User: The target is an ArsR family transcriptional regulator from Azospirillum.

Target sequence: MSMSDQVRRVFDADRRLTCLRILCEGGGRASSSTLEKSLRLFSFGRVDRASTNADVRWLAAAGLVETEELRPDLLAVTISARGERVARGEEFIEGVSRPSRD

Starting antibody Fv, numbered sequentially along each chain: VH: EVQLVESGGGLVQPGGSLRLSCAASGFTFSSYAMHWVRQAPGKGLEWVASISVGSGDTYYADSVKGRFTISADTSKNTAYLQMNSLRAEDTAVYYCARLHHGGDSIGYFDYWGQGTLVTVSS VL: DIQMTQSPSSLSASVGDRVTITCRASQSDLSALAWYQQKPGKAPKLLIYSYKYLQSGVPSRFSGSRSGTDFTLTISSLQPEDFATYYCQQMSLLLPESWTFGQGTKVEIK

This is the structural model for those sequences.
Amino acid sequence: MSMSDQVRRVFDADRRLTCLRILCEGGGRASSSTLEKSLRLFSFGRVDRASTNADVRWLAAAGLVETEELRPDLLAVTISARGERVARGEEFIEGVSRPSRD
Amino acid sequence: EVQLVESGGGLVQPGGSLRLSCAASGFTFSSYAMHWVRQAPGKGLEWVASISVGSGDTYYADSVKGRFTISADTSKNTAYLQMNSLRAEDTAVYYCARLHHGGDSIGYFDYWGQGTLVTVSS
Amino acid sequence: DIQMTQSPSSLSASVGDRVTITCRASQSDLSALAWYQQKPGKAPKLLIYSYKYLQSGVPSRFSGSRSGTDFTLTISSLQPEDFATYYCQQMSLLLPESWTFGQGTKVEIK
């Protein structure tokens, strides 16, 4: 595994945790449009709707969120109880960063 | 080690212009948002402008919209604040600050420069 | 727009005192709150992030807590180096708008 692959994995894991944190702050529910805007604000690089939807679908496959397709490129996203535990550091899943104190 | 060094402050007359620089080192610059926060003499902290270095998105406080432009040059690891149409109320120490990057904790400035003074007076 | 109301604006205390500073948010959903210490002529220094976690190198006498929209910074036993101005700061995770600092609390020697 190259150094660039390792950096990419850490960046992806941080972005996914941030999605869960945004959902928690927003009362547990947000659109993929809202997630996209917030991720761009917090400097997760060249985030667009497609990459945000990919993150959301990854989180859904991991059981951390539930999704509803409102339109072809727009998802309604709801954090699950397990997703909340991961966001708080009470449960760990490979592919999502741990909340830390640095 | 993370370092942020501001420069470009000075004395300027009302209506004038000034460009501040924030030279960054010790981290991957393009992965962060950089911010300008100012503090008028004897007053509190006021957020001024932000740039998400990776996306190029910019944000401004209402008090500076249309007058100030934030930018970044990734080849020089430097953020800039172009200040035009300066007013007396823009007199302040200007700090650059890095917004923490990491999904585990967000919404705070983990490193600050030492500031550069801008004085706007006749 | 989210507003932070910080109190008191100043206080006088002696070494060894317990000091409490409060920030009240205008909205109940904020958890991205930080506390900063600033000494005269210096840049702010992060003390507490996510309302309760100590930044690396910050003494354990500092702590942060939350009750609804009220956020509290506590210094359990004030030391000479703690005389400074303290600011809370919040950032909305859902609004790409201005970030808001409290007005500051100056802690002075009695």

Expert: Every structure here, and every gain, loss or tie in binding, comes from computation rather than measurement.

User: What happens with heavy-chain S55L plus light-chain S31I and Y49L?

Expert: This variant is predicted to bind more weakly than the starting baseline. Heavy-chain S55 and light-chain Y49 only graze target R40 and S100, respectively, and light-chain S31 has no stable contact. The variant has no reliable pose, leaving the loss unexplained.

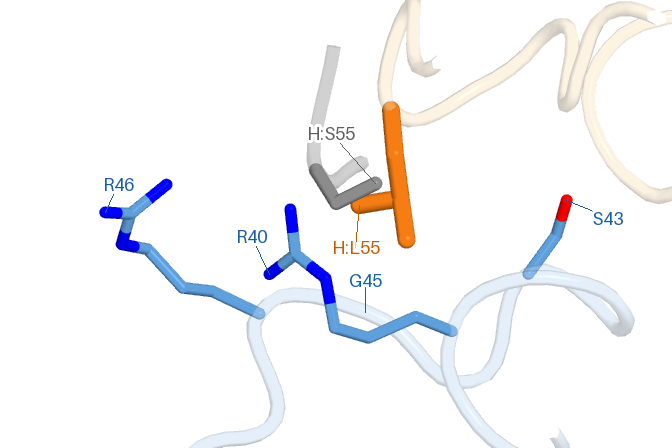
Heavy-chain S55L near target R40 and S43, with the old side chain gray, the new one orange and target residues blue. These views use one predicted model apiece and draw its polar contacts as dashes; only those that persist from model to model count as bonds in the text.

User: What about heavy-chain Y32F and L99T with light-chain S56K?

Expert: Weaker binding is predicted, with no dependable pose. In the baseline, heavy-chain L99 in CDR-H3 packs against target F42, while the other two positions contribute little contact. A smaller, polar threonine may suit that aromatic ring less well.

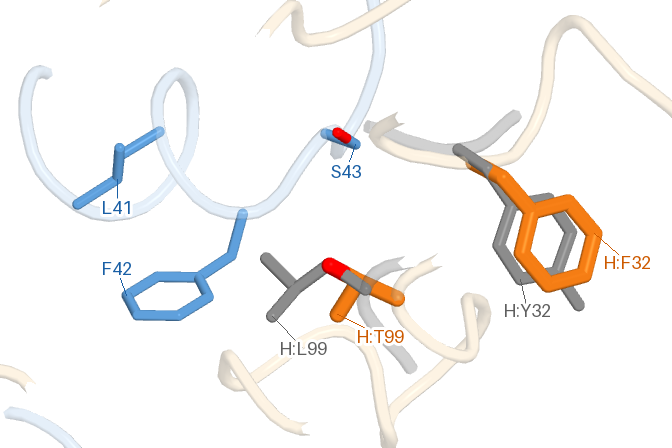
Heavy-chain L99T and Y32F near target L41, F42 and S43, overlaid on the baseline pose.

User: And heavy-chain S31D, D57N and Y59T?

Expert: The prediction is weaker binding, and the pose is uncertain. Heavy-chain S31 only brushes the target, but in CDR-H2, D57 forms a salt bridge with target R40 and Y59 rests against target L41. Removing that charge and that ring could both be costly.

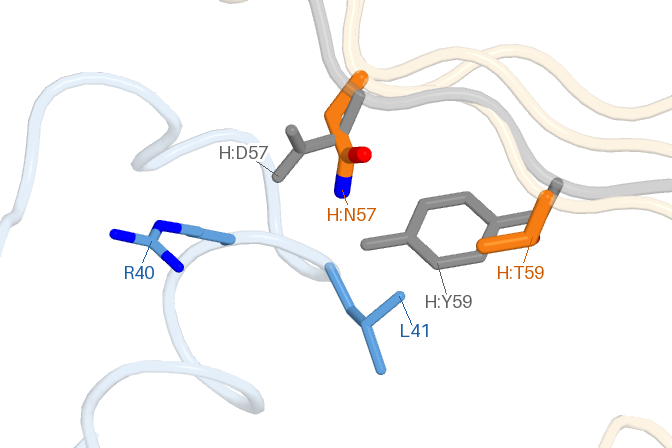
Heavy-chain D57N and Y59T beside target R40 and L41.

User: How does heavy-chain S52F fare with light-chain S56D and L93Y?

Expert: It is predicted to bind more weakly. Heavy-chain S52 hydrogen-bonds to the target's R40 backbone, and light-chain L93 in CDR-L3 nestles against target R21, I22, E25 and F42. Aromatic rings may crowd these sites, though no trustworthy pose emerges to show it.

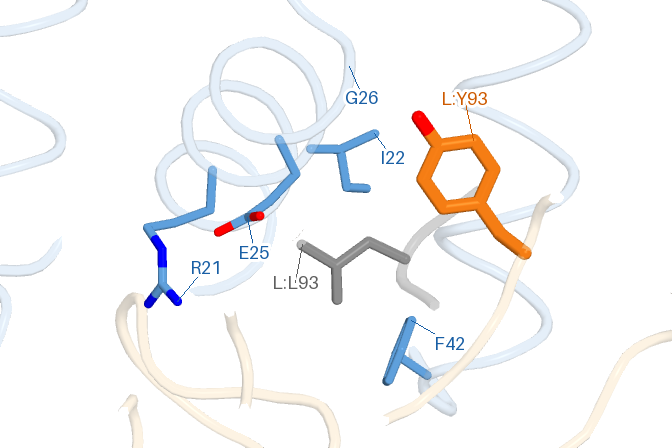
Light-chain L93Y among target R21, I22, E25 and F42, overlaid on the baseline pose.

User: What do heavy-chain D104L and light-chain D29P do?

Expert: The pair is predicted to bind more tightly and becomes the baseline. The pose shifts: heavy-chain D104 hydrogen-bonds to target S100, whereas the leucine packs against the target's helical D14 and L17. That nonpolar contact may outweigh the lost hydrogen bonds, including those of heavy-chain A33 and S52. Light-chain P29 has no stable contact, but removing an acid near target E25 could also help.

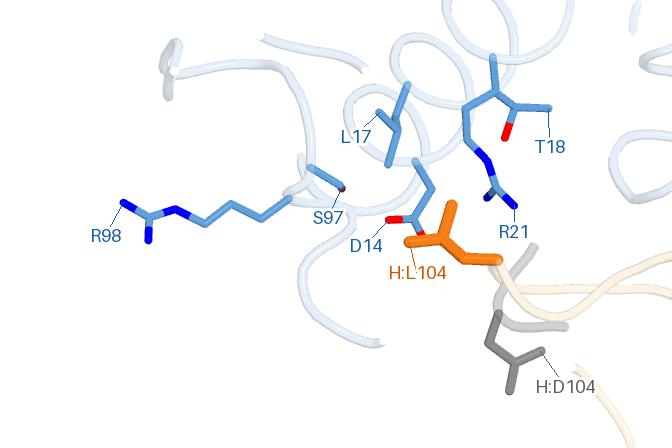
Heavy-chain D104L near target D14, L17 and R21, with the old binder overlaid on the new pose.

User: What about heavy-chain S31D with light-chain P29R and S31G?

Expert: Tighter binding is predicted, so all three join the baseline. Light-chain R29 reaches from CDR-L1 to hydrogen-bond with the target's C24 backbone, and its positive charge plausibly suits neighboring E25. Light-chain G31 gives up serine's hydrogen bond to target R21, while heavy-chain position 31 has no stable contact either way. Their individual shares are unknown.

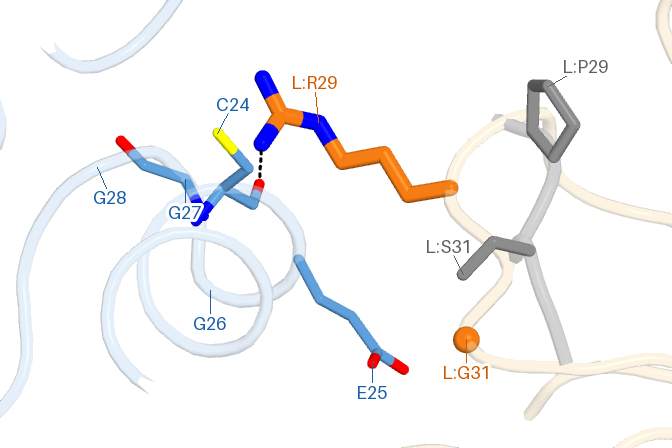
Light-chain P29R and S31G near target C24 and E25, with the old binder overlaid on the new pose.

User: And heavy-chain L99V with light-chain Y53G and P96R?

Expert: This combination is predicted to bind more weakly. Heavy-chain V99 gains a backbone hydrogen bond to target S43 but loses leucine's packing against L41 and F42. Light-chain G53 loses tyrosine's hold on target S100, and light-chain R96 loses proline's contact with target L41. Reduced packing is a likely cause.

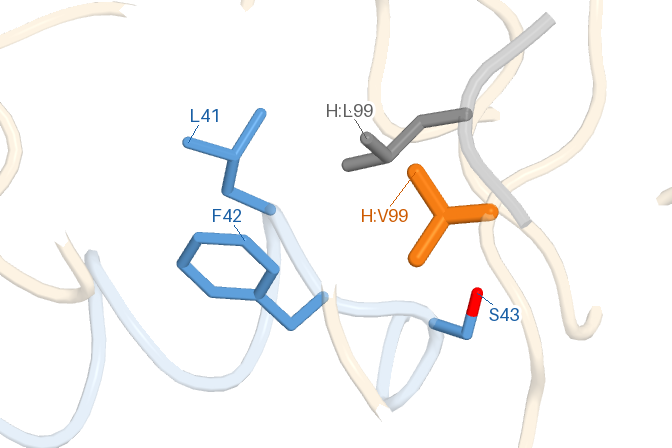
Heavy-chain L99V beside target L41, F42 and S43.

User: What follows from heavy-chain G102A with light-chain R29F and S92T?

Expert: Predicted binding weakens. Each replaced residue gives up a hydrogen bond: heavy-chain G102 to target S43, light-chain R29 to target C24, and light-chain S92 to target E25. The salt bridge from heavy-chain D57 to target R40 also disappears, and new contacts from heavy-chain D31 apparently cannot compensate.

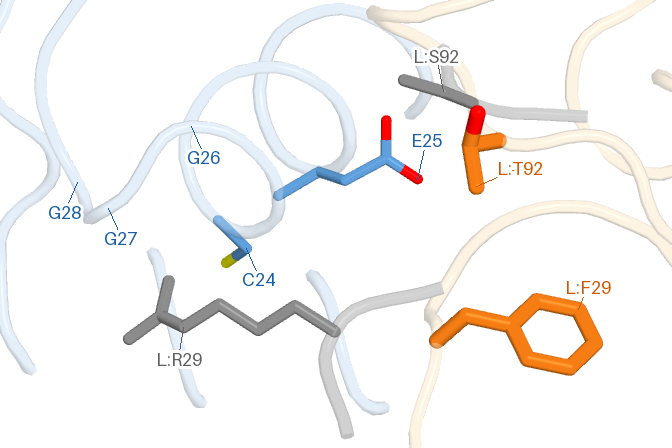
Light-chain R29F and S92T near target C24, E25 and G26.

User: How about heavy-chain G103Q and light-chain G31L?

Expert: They are predicted to bind much more weakly. Heavy-chain Q103 packs against target D14, which glycine only skims, but heavy-chain L104 loses target D14 and L17, and heavy-chain G102 loses target S43. Light-chain L31 adds no real contact. One or both glycines may be needed for space or backbone flexibility.

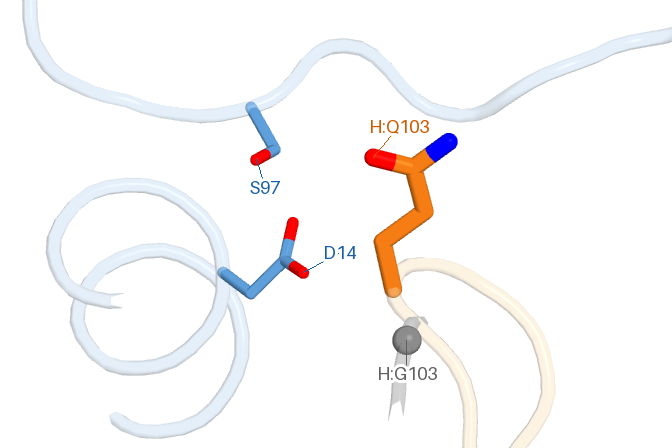
Heavy-chain G103Q near target D14 and S97.

User: What about heavy-chain L99I and light-chain P96I?

Expert: The variant is predicted to bind more weakly. Heavy-chain I99 keeps target F42 and gains a backbone hydrogen bond to S43, but both changed positions lose target L41. Heavy-chain L104 also leaves target D14 and L17. Shape seems to matter here as well as hydrophobicity.

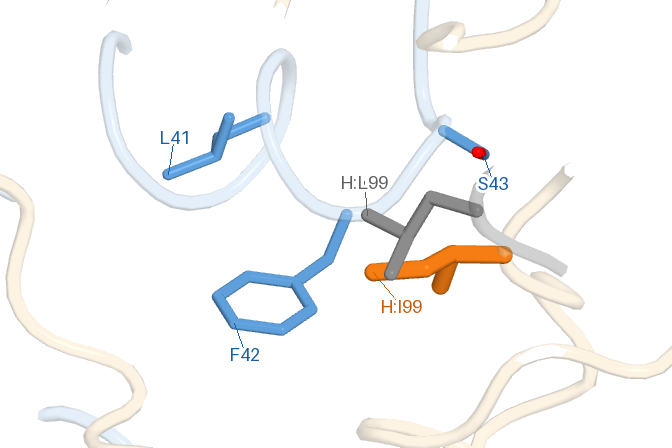
Heavy-chain L99I beside target L41, F42 and S43.

User: And heavy-chain S52G with G107M?

Expert: Much weaker binding is predicted. Glycine cannot make the hydrogen bond that heavy-chain S52 forms with the target's R40 backbone in the current baseline. Heavy-chain M107 gains packing against target F42 while its neighbor I106 loses it, so methionine may simply displace a useful contact.

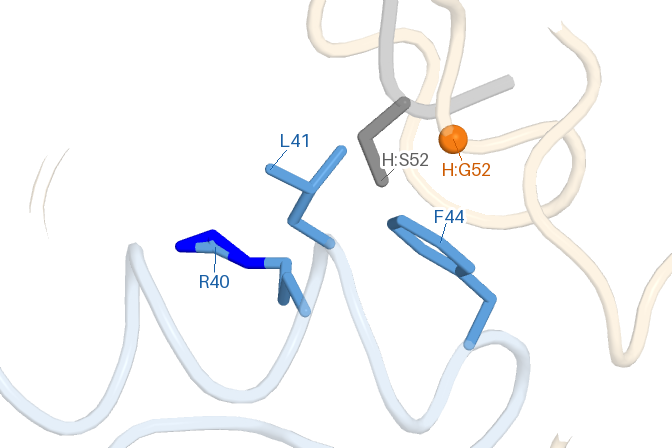
Heavy-chain S52G near target R40, L41 and F44.

User: What happens with heavy-chain Y59N and light-chain L93I?

Expert: Predicted binding falls sharply, and no reliable pose remains. In the baseline, heavy-chain Y59 packs against target L41, while light-chain L93 fits against target R21, I22 and F42 and hydrogen-bonds through its backbone to E25 and S38. Isoleucine's earlier branching might spoil that fit, but losing tyrosine could matter too.

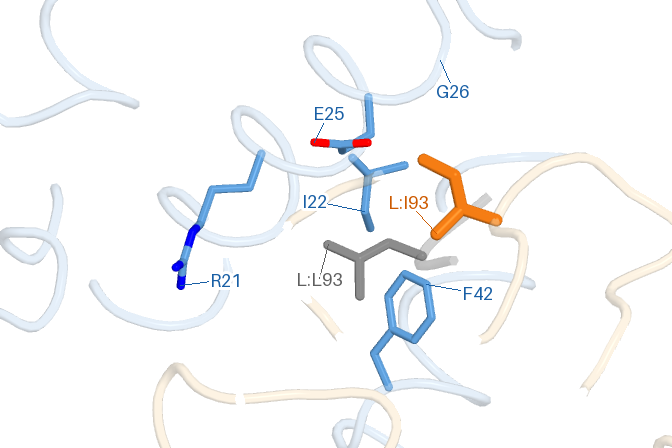
Light-chain L93I among target R21, I22, E25 and F42.

User: How do heavy-chain S105D and G107S fare?

Expert: Together they are predicted to bind much more weakly. Heavy-chain D105 gains a salt bridge to target R21 and hydrogen bonds to S100, which serine only grazes, and position 107 still just brushes target F42. However, heavy-chain G102 loses target S43 and heavy-chain L104 loses target D14. The new polar contacts may pull CDR-H3 out of a better arrangement.

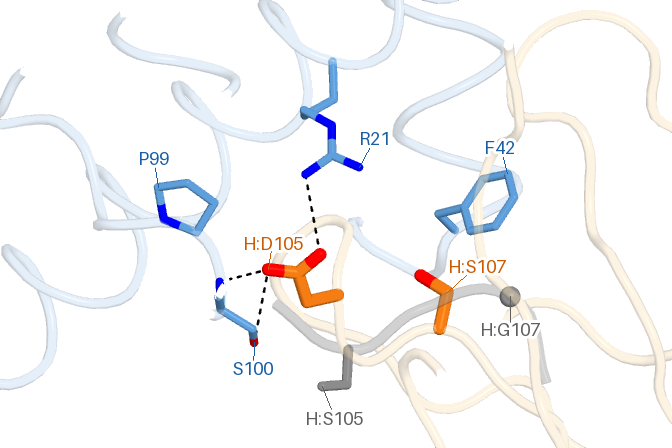
Heavy-chain S105D and G107S near target R21, F42 and S100.

User: What about heavy-chain I106L with light-chain R29D and G31S?

Expert: The prediction is much weaker binding. The pose shifts, with heavy-chain L106 keeping target F42 and adding T18, while heavy-chain L104 loses target D14. Both light-chain changes restore starting residues: S31 only grazes target R21, and D29 drops arginine's hydrogen bond to target C24 and may be repelled by E25.

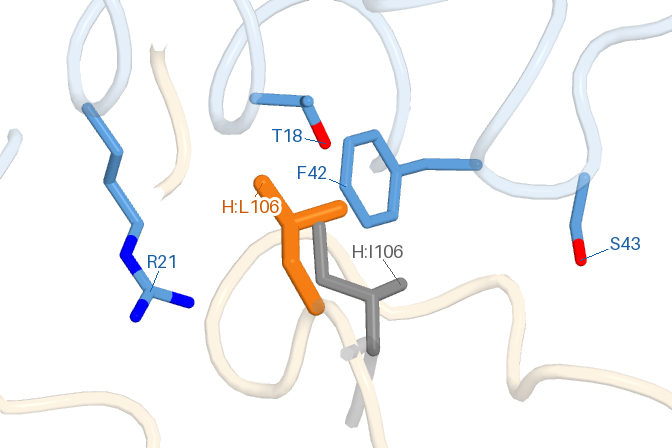
Heavy-chain I106L near target T18, R21 and F42.

User: And heavy-chain L99G with light-chain R29V and Y53K?

Expert: This variant is predicted to bind far more weakly, without a dependable pose. It removes the side chains that hold target L41 and F42, C24, and S100, respectively, so several anchors probably fail together.

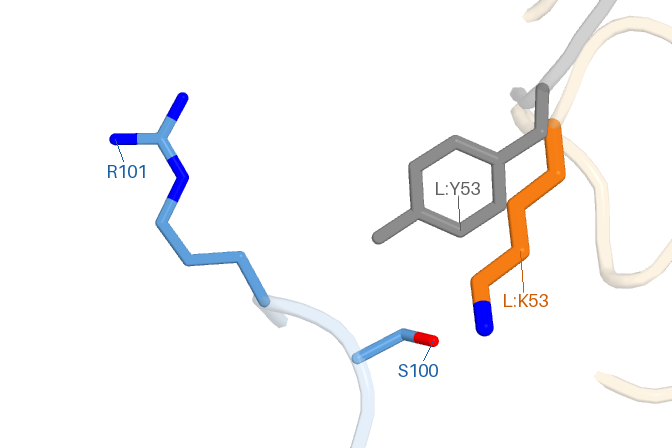
Light-chain Y53K near target S100 and R101, overlaid on the baseline pose.

User: What do heavy-chain S105A and I106L do with light-chain W99I?

Expert: They are predicted to bind more tightly and enter the baseline. Heavy-chain L106 keeps isoleucine's contact with target F42, and heavy-chain A105 gives up only a glancing touch on target S100. Light-chain I99 loses tryptophan's packing against target L41 and F42. Light-chain M91 picks up target L41 as heavy-chain Y59 releases it. These contacts do not clearly explain the gain, though they suggest I106L alone is not behind the earlier large loss.

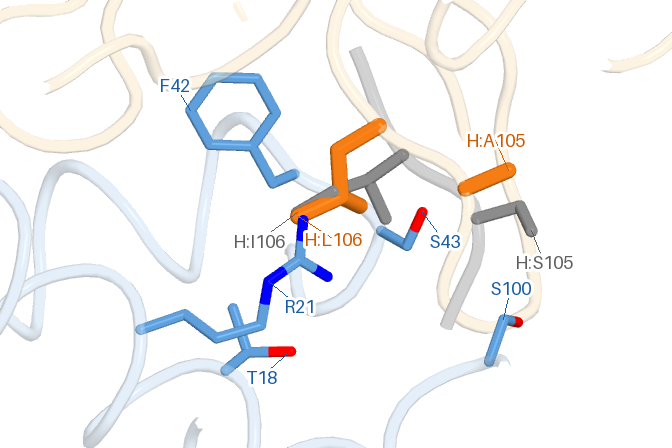
Heavy-chain I106L and S105A near target T18, R21, F42 and S100.

User: Which design is best overall?

Expert: This latest baseline, which has a confidently modelled interface and is predicted to bind much more tightly than the start. It carries heavy-chain S31D, D104L, S105A and I106L, and light-chain D29R, S31G and W99I.

Final sequence: VH: EVQLVESGGGLVQPGGSLRLSCAASGFTFSDYAMHWVRQAPGKGLEWVASISVGSGDTYYADSVKGRFTISADTSKNTAYLQMNSLRAEDTAVYYCARLHHGGLALGYFDYWGQGTLVTVSS VL: DIQMTQSPSSLSASVGDRVTITCRASQSRLGALAWYQQKPGKAPKLLIYSYKYLQSGVPSRFSGSRSGTDFTLTISSLQPEDFATYYCQQMSLLLPESITFGQGTKVEIK

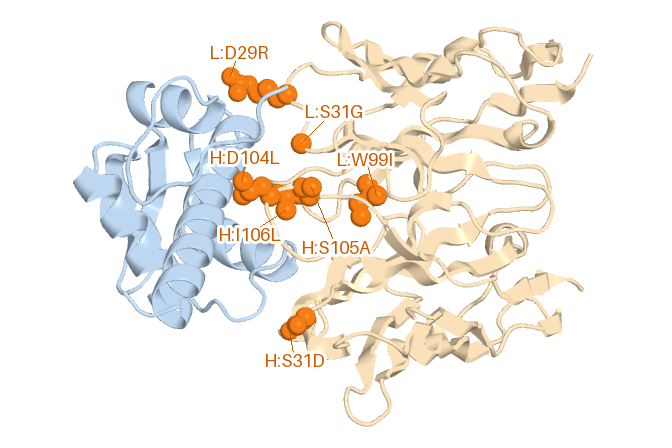
The final complex, with the target pale blue, the binder pale orange and side chains that differ from the start as orange spheres.

User: What does this target want from a binder?

Expert: The predictions favor a nonpolar core around target L41 and F42, supplied by heavy-chain A33, L99 and L106 and light-chain M91, L93 and P96. Light-chain L93 and L94 also cover target I22, and heavy-chain L104 covers target D14 and L17.

Around that core, they favor complementary charges and hydrogen bonds. Heavy-chain D57 and D31 pair with target R40 and R46, and heavy-chain S52 bonds to the target's R40 backbone. Light-chain R29 and S92 engage target C24 and E25, while light-chain Y51, K52 and Y53 hold the target's tail at S100 to D102.

The predictions disfavor variants that replace heavy-chain L99 or light-chain L93, even with isoleucine, put an acid at light-chain 29, or enlarge the glycines at heavy-chain 102, 103 and 107 or light-chain 31. New contacts seem worth little when they cost heavy-chain L104 its packing. Because every variant combines changes, these preferences remain inferences about each position.